Client: The target is ribosome hibernation promoting factor from Acidobacteriota: MKVIYTGRHVEVSDALRASAQEGLDKMQAYLDDIIDVHVIFSVEKFRHMAEITLKTRTADFVASAESPDMYQSLAQALDKLETQAHKHAGKRQTGLSVKVHEALATEREA

The starting binder is an antibody Fv: VH: QVQLQESGPGLVKPSQTLSLTCSFSGFSLDEAGIGIGWIRQPSGKGLEWLAYIESEDWKYYNPSLKSRLTISKDTSKNQVSLKITSVTAADTAVYFCARRHSIYDDYWGQGTLVTVSS VL: DIQMTQSTSSLSASVGDRVTITCRASQRIHSLLAWYQQKPGKAVKLLIYYASILQSGVPSRFSGSGSGTDYTLTISSLQQEDFATYFCQQAHYDTTTFGQGTKLEIK

Modelled complex:
């Protein structure tokens, strides 16, 4: 996967990139089709924002968080993204079989 | 030199309001990313975070205690106050104030003991 | 809320020992963890922040490590002044929480 980092009024340090990369690598356990990732870091006064846009073959995910600390914001955005990825992995599994396997989906519920 | 000092009543009767003051020097609450928090420790027990206030009057409270807590600041006096209403024996503890820099508490006061007793 | 667990409440050691104190979070906290030292009659002291960064003025025998949910504080060669209670704290969310503490006692 290709990861692009953008800083708005802030330099993106190697440590910040490494922290983001670690979280994104763990996302591959849930999403094996990741194509592009864009991580945006923004600072306004003392509010730090992290936003992650993640593109796969089947869907795009966006998550963001804001706090007094950029690493806290990044961690919270990664958690939100992981929640979306888990939800999508369940839908993709069901969605791949919905039109052909609607009866099987009912059997799963039983 | 960063210094914080707690002051409080020492003894408070049940059902009364406990008032605490943190007096600090060596920094200003007008500085970005700086705030003051309150933490307490009952005898022989762990630390419990109570409340935090920062430069733009953003206030954060421990959810389990929120209805009883009020934090406020007086920037001109370099003071932060905490009030706890309807105290019981469970509120007996050493009370600390601490400077938060970003998200960590880097300087603490020595604490003040408050006993809730008839 | 994120619960912070220090499974060892008390730990005995001798001067010169290598000591490891552990802390486990109920969920991933992304290394947003601090370690504090508390001695009787003294102000609590910040030792480590961001799980591994040493606070200014803290002796280099202290170090922190870990990731995900499991974190450690290590004292490489225990000194007389290191007998204290050690607390971890998660700073992942505004509703910050502390571990129960680990008391380090002289053997």
């Amino acid at each position: 996967m290709k990861v692009i980092y953008t800083g708005r009024h802030v330099e993106v340090s190697d440590a910040l990139r490494a922290s983001a990369q670690e979280g994104l690598d763990k996302m591959q356990a849930y999403l094996d089709d990741i194509i592009d990732v864009h991580v945006i870091f923004s600072v306004e006064k003392f509010r730090h924002m992290a936003e992650i846009t993640l593109k796969t073959r089947t869907a795009d995910f966006v998550a963001s968080a804001e706090s007094p600390d950029m690493y806290q914001s990044l961690a919270q955005a990664l958690d939100k993204l992981e929640t979306q990825a888990h939800k999508h992995a369940g839908k993709r599994q069901t969605g791949l079989s919905v039109k052909v396997h609607e009866a099987l989906a009912t059997e799963r519920e039983a | 030199q960063v210094q914080l000092q707690e002051s409080g009543p020492g003894l408070v009767k049940p059902s009364q309001t406990l008032s605490l003051t943190c007096s600090f020097s060596g920094f200003s609450l007008d500085e970005a990313g700086i705030g003051i928090g309150w933490i307490r420790q009952p005898s022989g027990k762990g630390l419990e975070w109570l409340a935090y206030i920062e430069s733009e009057d953003w206030k954060y409270y421990n959810p389990s205690l929120k209805s009883r807590l009020t934090i406020s600041k007086d920037t001109s006096k370099n003071q932060v106050s905490l009030k706890i209403t309807s105290v019981t024996a469970a509120d007996t503890a050493v009370y600390f104030c601490a400077r938060r820099h970003s998200i960590y508490d880097d300087y603490w006061g020595q604490g003040t003991l408050v006993t809730v007793s008839s | 809320d994120i619960q912070m667990t220090q499974s060892t409440s008390s730990l005995s050691a001798s001067v010169g020992d290598r000591v490891t104190i552990t802390c486990r979070a109920s969920q991933r906290i992304h290394s947003l963890l601090a370690w504090y030292q508390q001695k009787p009659g003294k102000a609590v002291k910040l030792l480590i922040y961001y799980a591994s960064i040493l606070q200014s003025g803290v002796p280099s025998r202290f170090s922190g490590s870990g990731s995900g949910t499991d974190y450690t504080l290590t004292i490489s060669s225990l000194q007389q002044e290191d007998f204290a209670t050690y607390f971890c704290q998660q700073a992942h969310y505004d509703t910050t929480t502390f571990g129960q503490g680990t008391k380090l006692e002289i053997k």

How does it sit?

Consultant: The structures and binding effects here are inferred by computation, not observed. Binder residues are marked HC (heavy chain) or LC (light chain) and numbered sequentially along each.

The LC loops lie against a target helix. LC L32 rests on target Y71 and Q72, LC H30, H92 and Y93 hydrogen-bond to target D79, and LC R28 pairs with target E82. LC Y50, HC S102 and HC I103 meet the target's loop residue D69, while HC A32 and E56 flank its F46.

Client: HC S55 grazes target F46, while LC Y50 hydrogen-bonds to target D69 and lies against D69 and Y71. If this parent acquires HC S55R and LC Y50F, which way does binding move?

Consultant: Sharply downward, by prediction, with no reliable pose. Phenylalanine lacks the hydroxyl that could bond to target D69, but either mutation may be responsible.

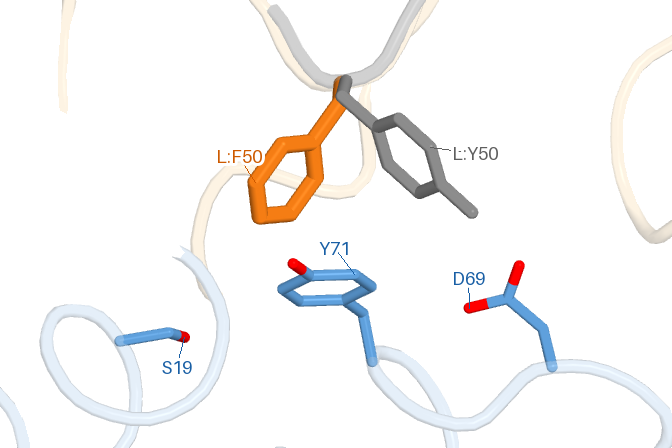
LC Y50F on the parent's pose near target S19, D69 and Y71, with the old side chain gray, the new orange and the target blue. Dashes in these pictures mark polar contacts in a single prediction; the text counts only contacts that most of the models share.

Client: At the same positions, is the effect of HC S55H with LC Y50V positive, negative or null?

Consultant: Strongly negative for predicted affinity, and the placement is uncertain. Valine gives up both ring and hydroxyl, a plausible cost, though the histidine may contribute.

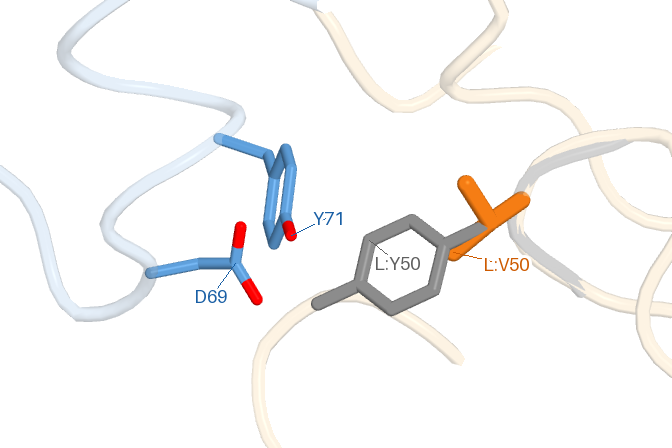
LC Y50V on the parent's pose, with target D69 and Y71.

Client: LC L32 touches target Y71 and Q72. LC H92 contacts target A75 and Q76, hydrogen-bonds to D79, and bonds through backbone to Q72 and Q76. How do LC L32N and H92T alter the interaction?

Consultant: The modelled interaction is greatly diminished, leaving no trustworthy contacts. A polar replacement for leucine and a shorter one for histidine may together cover the helix poorly.

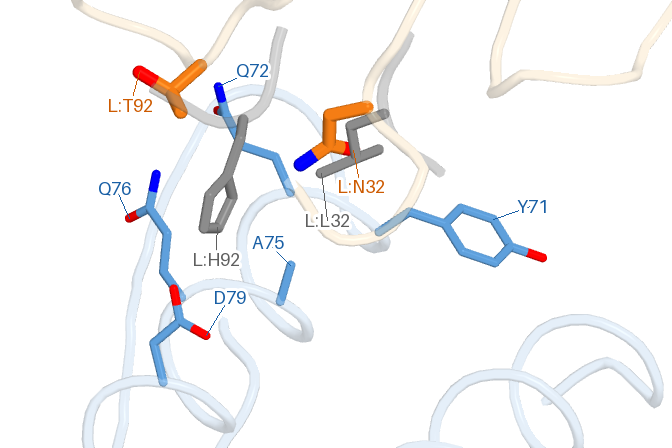
LC L32N and H92T on the parent's pose, with target Y71, Q72, A75, Q76 and D79.

Client: HC E56 leans on target F46, and HC I103 on target D69 and Q72. Is binding enhanced by HC E56W with I103N?

Consultant: No, predicted binding is much diminished, and the mutant cannot be placed confidently. Tryptophan might crowd the target loop, or asparagine might sacrifice isoleucine's nonpolar packing.

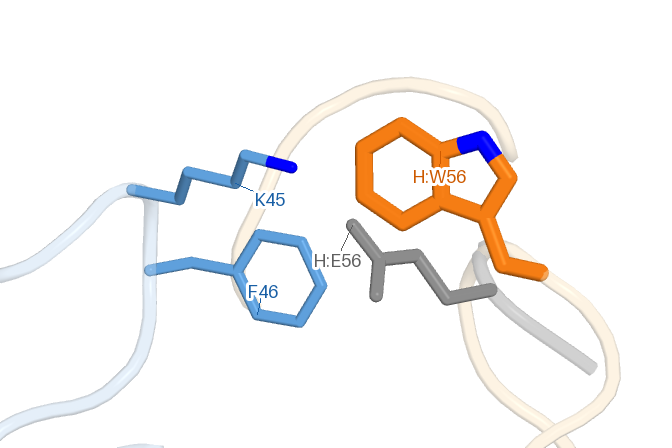
HC E56W on the parent's pose, with target K45 and F46.

Client: LC H30 sits against target A75 and L78 and hydrogen-bonds to D79. Is LC H30V harmful or helpful to the complex?

Consultant: Very harmful, as computed, with no dependable pose. This lone mutation points to the histidine itself, probably because valine can neither reach as far nor bond to the carboxylate.

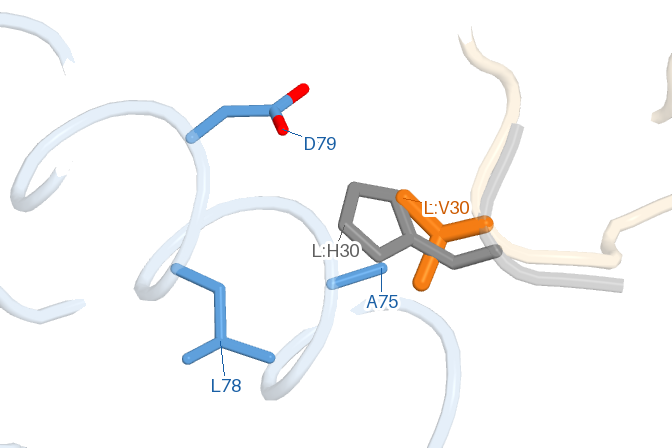
LC H30V on the parent's pose, with target A75, L78 and D79.

Client: LC R28 forms a salt bridge with target E82 but lies near the positive K26, and HC S55 skims target F46. Is the mutant with HC S55W and LC R28E a worse binder than the parent?

Consultant: Yes, it is expected to bind worse. Its pose is unresolved, so repulsion between the glutamate and target E82 is only a possibility, as is crowding by tryptophan.

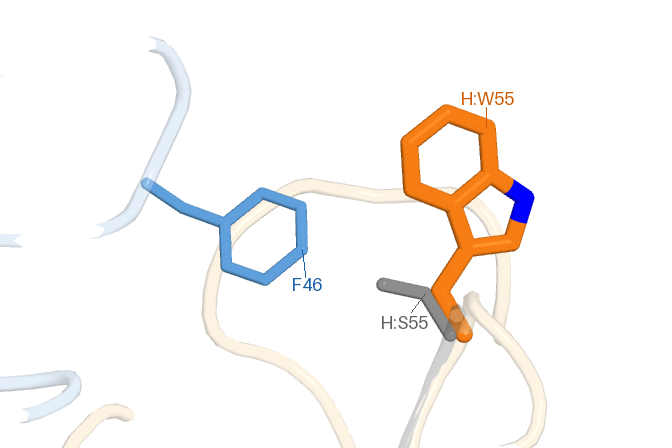
HC S55W on the parent's pose, with target F46.

Client: Back to LC H92, which meets target Q72, A75, Q76 and D79. If the parent acquires LC H92Y, where does binding go?

Consultant: Upward, the predictions say, and this mutant becomes the parent. Tyrosine keeps the hydrogen bonds and adds packing against target D79, so its larger ring probably covers the helix better.

Nearby, LC D94 gains a hydrogen bond to target Q72, and LC Y93 now only brushes the target. LC R28 leaves target K26 and pairs with both D79 and E82.

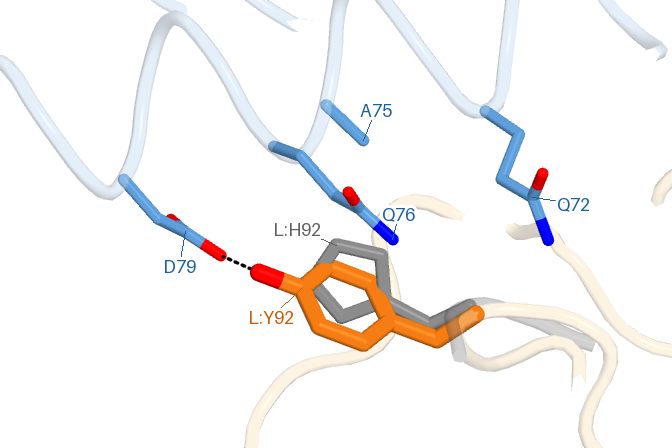
LC H92Y with target Q72, A75, Q76 and D79.

Client: HC S55 now rests against target F46. Is the effect of HC S55M on affinity positive, negative or null?

Consultant: About null, as modelled, so the parent stays. Methionine touches the same ring, and its extra length apparently adds little.

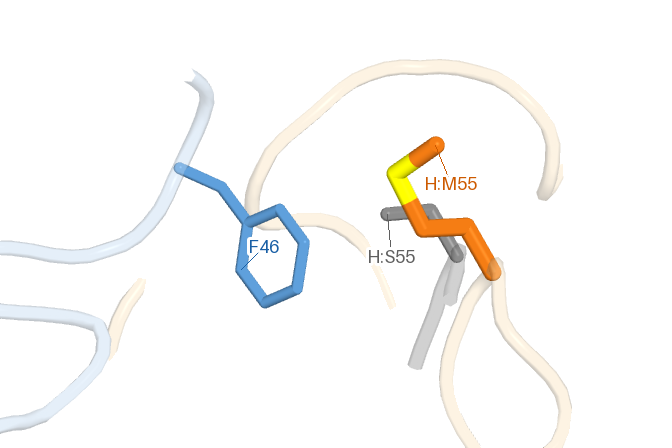
HC S55M with target F46.

Client: LC R28 has those salt bridges to target D79 and E82, while LC Y93 skims target Q72 and Q76. State how LC R28F with Y93S alters the interaction.

Consultant: It is greatly diminished in the prediction. The binder shifts, LC F28 settles against target E22 and K26, and LC D94 loses its bond to target Q72. LC S93 remains marginal. The lost salt bridges are a likely cause, though this pair cannot establish that.

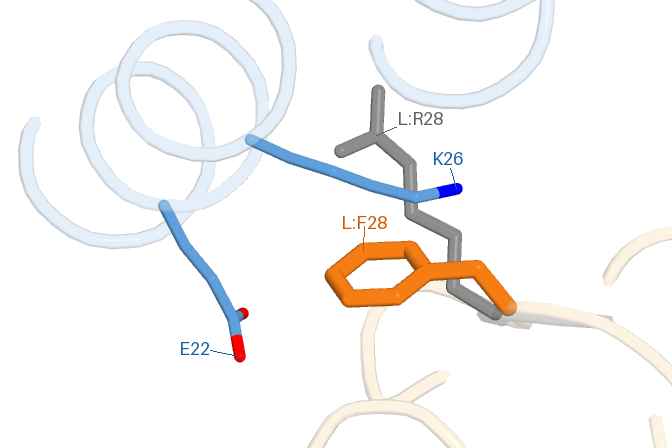
LC R28F near target E22 and K26, with the parent laid onto the mutant's pose.

Client: HC A32 lies against target F46. Is binding enhanced by HC A32F?

Consultant: No, computed binding falls steeply, and no convincing pose emerges. A space that suits a methyl group probably cannot take a phenyl ring, even beside an aromatic partner.

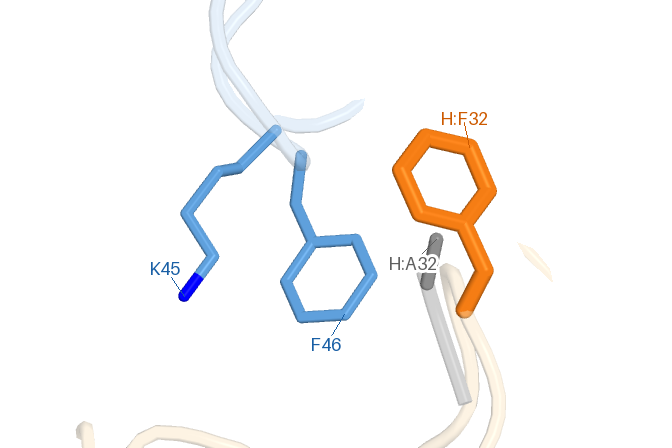
HC A32F with target K45 and F46.

Client: HC S102 hydrogen-bonds to target D69. Is HC S102W harmful or helpful?

Consultant: Predicted to be very harmful, with the placement in doubt. The serine hydroxyl is gone, and a broad, rigid indole may be unable to adapt to this target loop.

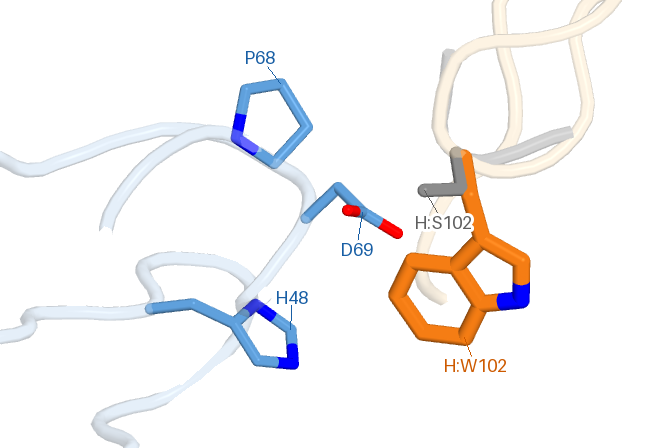
HC S102W on the parent's pose, with target H48, P68 and D69.

Client: LC L32 nestles against target Y71 and Q72, and LC Y93 hardly reaches target Q72 and Q76. Is the binder worse than the parent after LC L32R and Y93T?

Consultant: Yes, it is modelled to bind far worse, without a reliable pose. A long, charged side chain may disrupt leucine's packing site, although threonine's share is unknown.

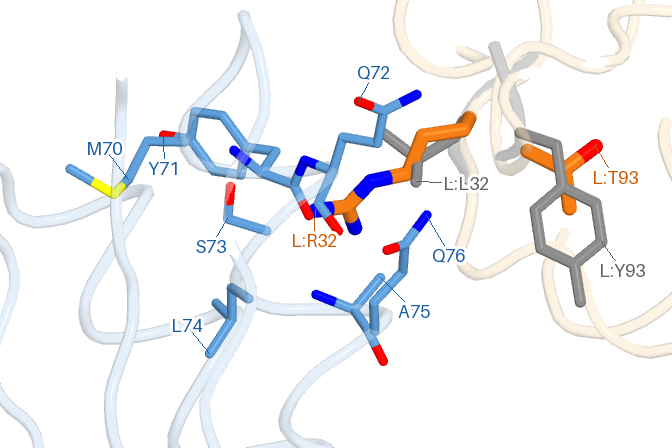
LC L32R and Y93T on the parent's pose, with target M70 through Q76.

Client: Take HC S102 again, bonded to target D69, and LC Y93, at the fringe of target Q72 and Q76. With HC S102R and LC Y93S, which way does binding move?

Consultant: Upward, by prediction, and both mutations pass into the parent. The pose shifts, and HC R102 hydrogen-bonds to target H48 and the backbone of P68, while LC S93 makes scant contact. Arginine's flexible reach and polar tip may suit this loop, but neither mutation can take sole credit.

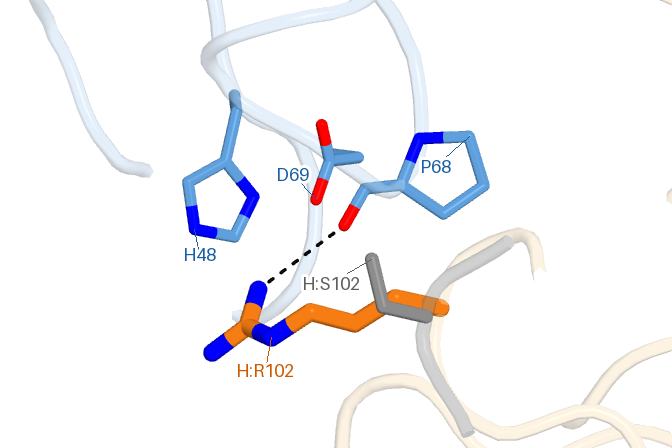
HC S102R with target H48, P68 and D69.

Client: LC R28 still pairs with target D79 and E82. Is the effect of LC R28Y positive, negative or null?

Consultant: Negative for computed affinity. Tyrosine lies against target K26, and HC R102 gains contact with target D69, but these apparently do not repay the lost salt bridges.

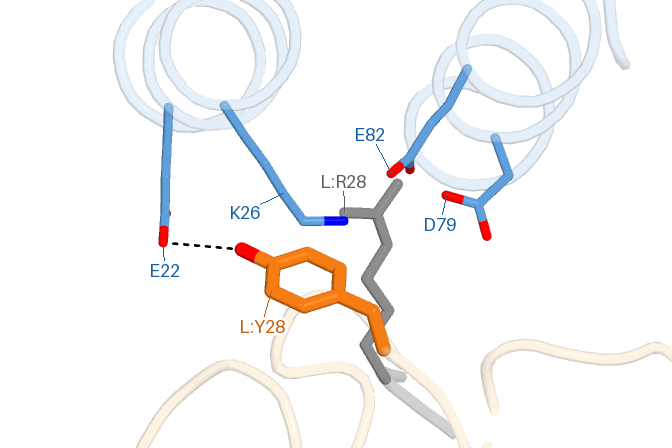
LC R28Y with target E22, K26, D79 and E82.

Client: In this parent, LC D94 only grazes target Q72 and Q76. How does LC D94N alter the interaction?

Consultant: The predicted interaction is enhanced, and the mutation is kept. Asparagine merely brushes target Q72, so the contacts do not explain the gain. Removing a negative charge when binding an acidic patch might help.

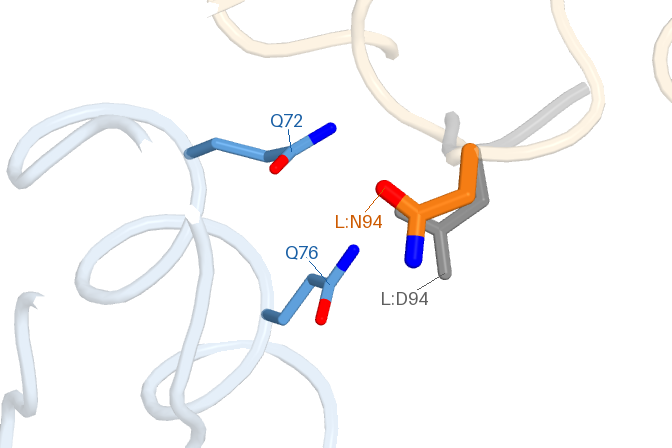
LC D94N with target Q72 and Q76.

Client: Which design is best overall?

Consultant: The one carrying HC S102R with LC H92Y, Y93S and D94N. It has a confidently modelled interface and is predicted to bind far better than the start: VH: QVQLQESGPGLVKPSQTLSLTCSFSGFSLDEAGIGIGWIRQPSGKGLEWLAYIESEDWKYYNPSLKSRLTISKDTSKNQVSLKITSVTAADTAVYFCARRHRIYDDYWGQGTLVTVSS VL: DIQMTQSTSSLSASVGDRVTITCRASQRIHSLLAWYQQKPGKAVKLLIYYASILQSGVPSRFSGSGSGTDYTLTISSLQQEDFATYFCQQAYSNTTTFGQGTKLEIK

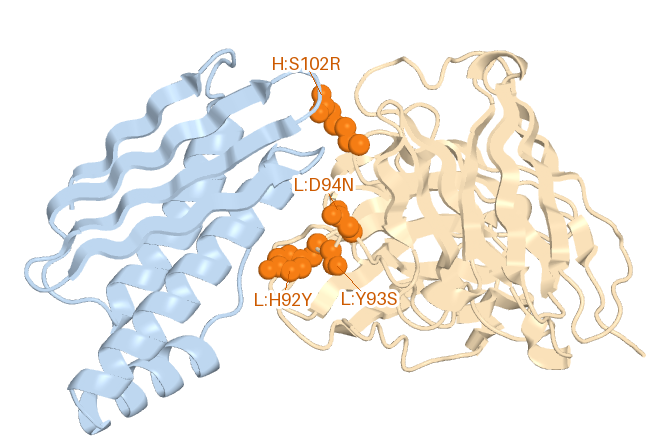
The whole final complex, with the target pale blue, the binder pale orange and side chains that differ from the start as orange spheres.

Client: What does this target want from a binder?

Consultant: The predictions favor close packing along its helix, with partners for its acids. That means arginine at LC 28 for target D79 and E82, and hydrogen-bonding rings, LC H30 and Y92, around target D79. LC L32, LC Y50 and HC I103 cover target D69, Y71 and Q72 and look worth keeping, though that evidence comes from paired mutations.

At the edge, they favor neutral asparagine over aspartate at LC 94, and HC R102 together with LC S93, although that arginine's hydrogen bonds are not among the final design's main contacts. HC A32, E54 and E56 surround target F46, with HC W58 against target R47, and HC 32 seems best kept small.

They disfavor bulky rings at HC 32 and HC 102, valine at LC 30, and trading the charge at LC 28 for an aromatic side chain.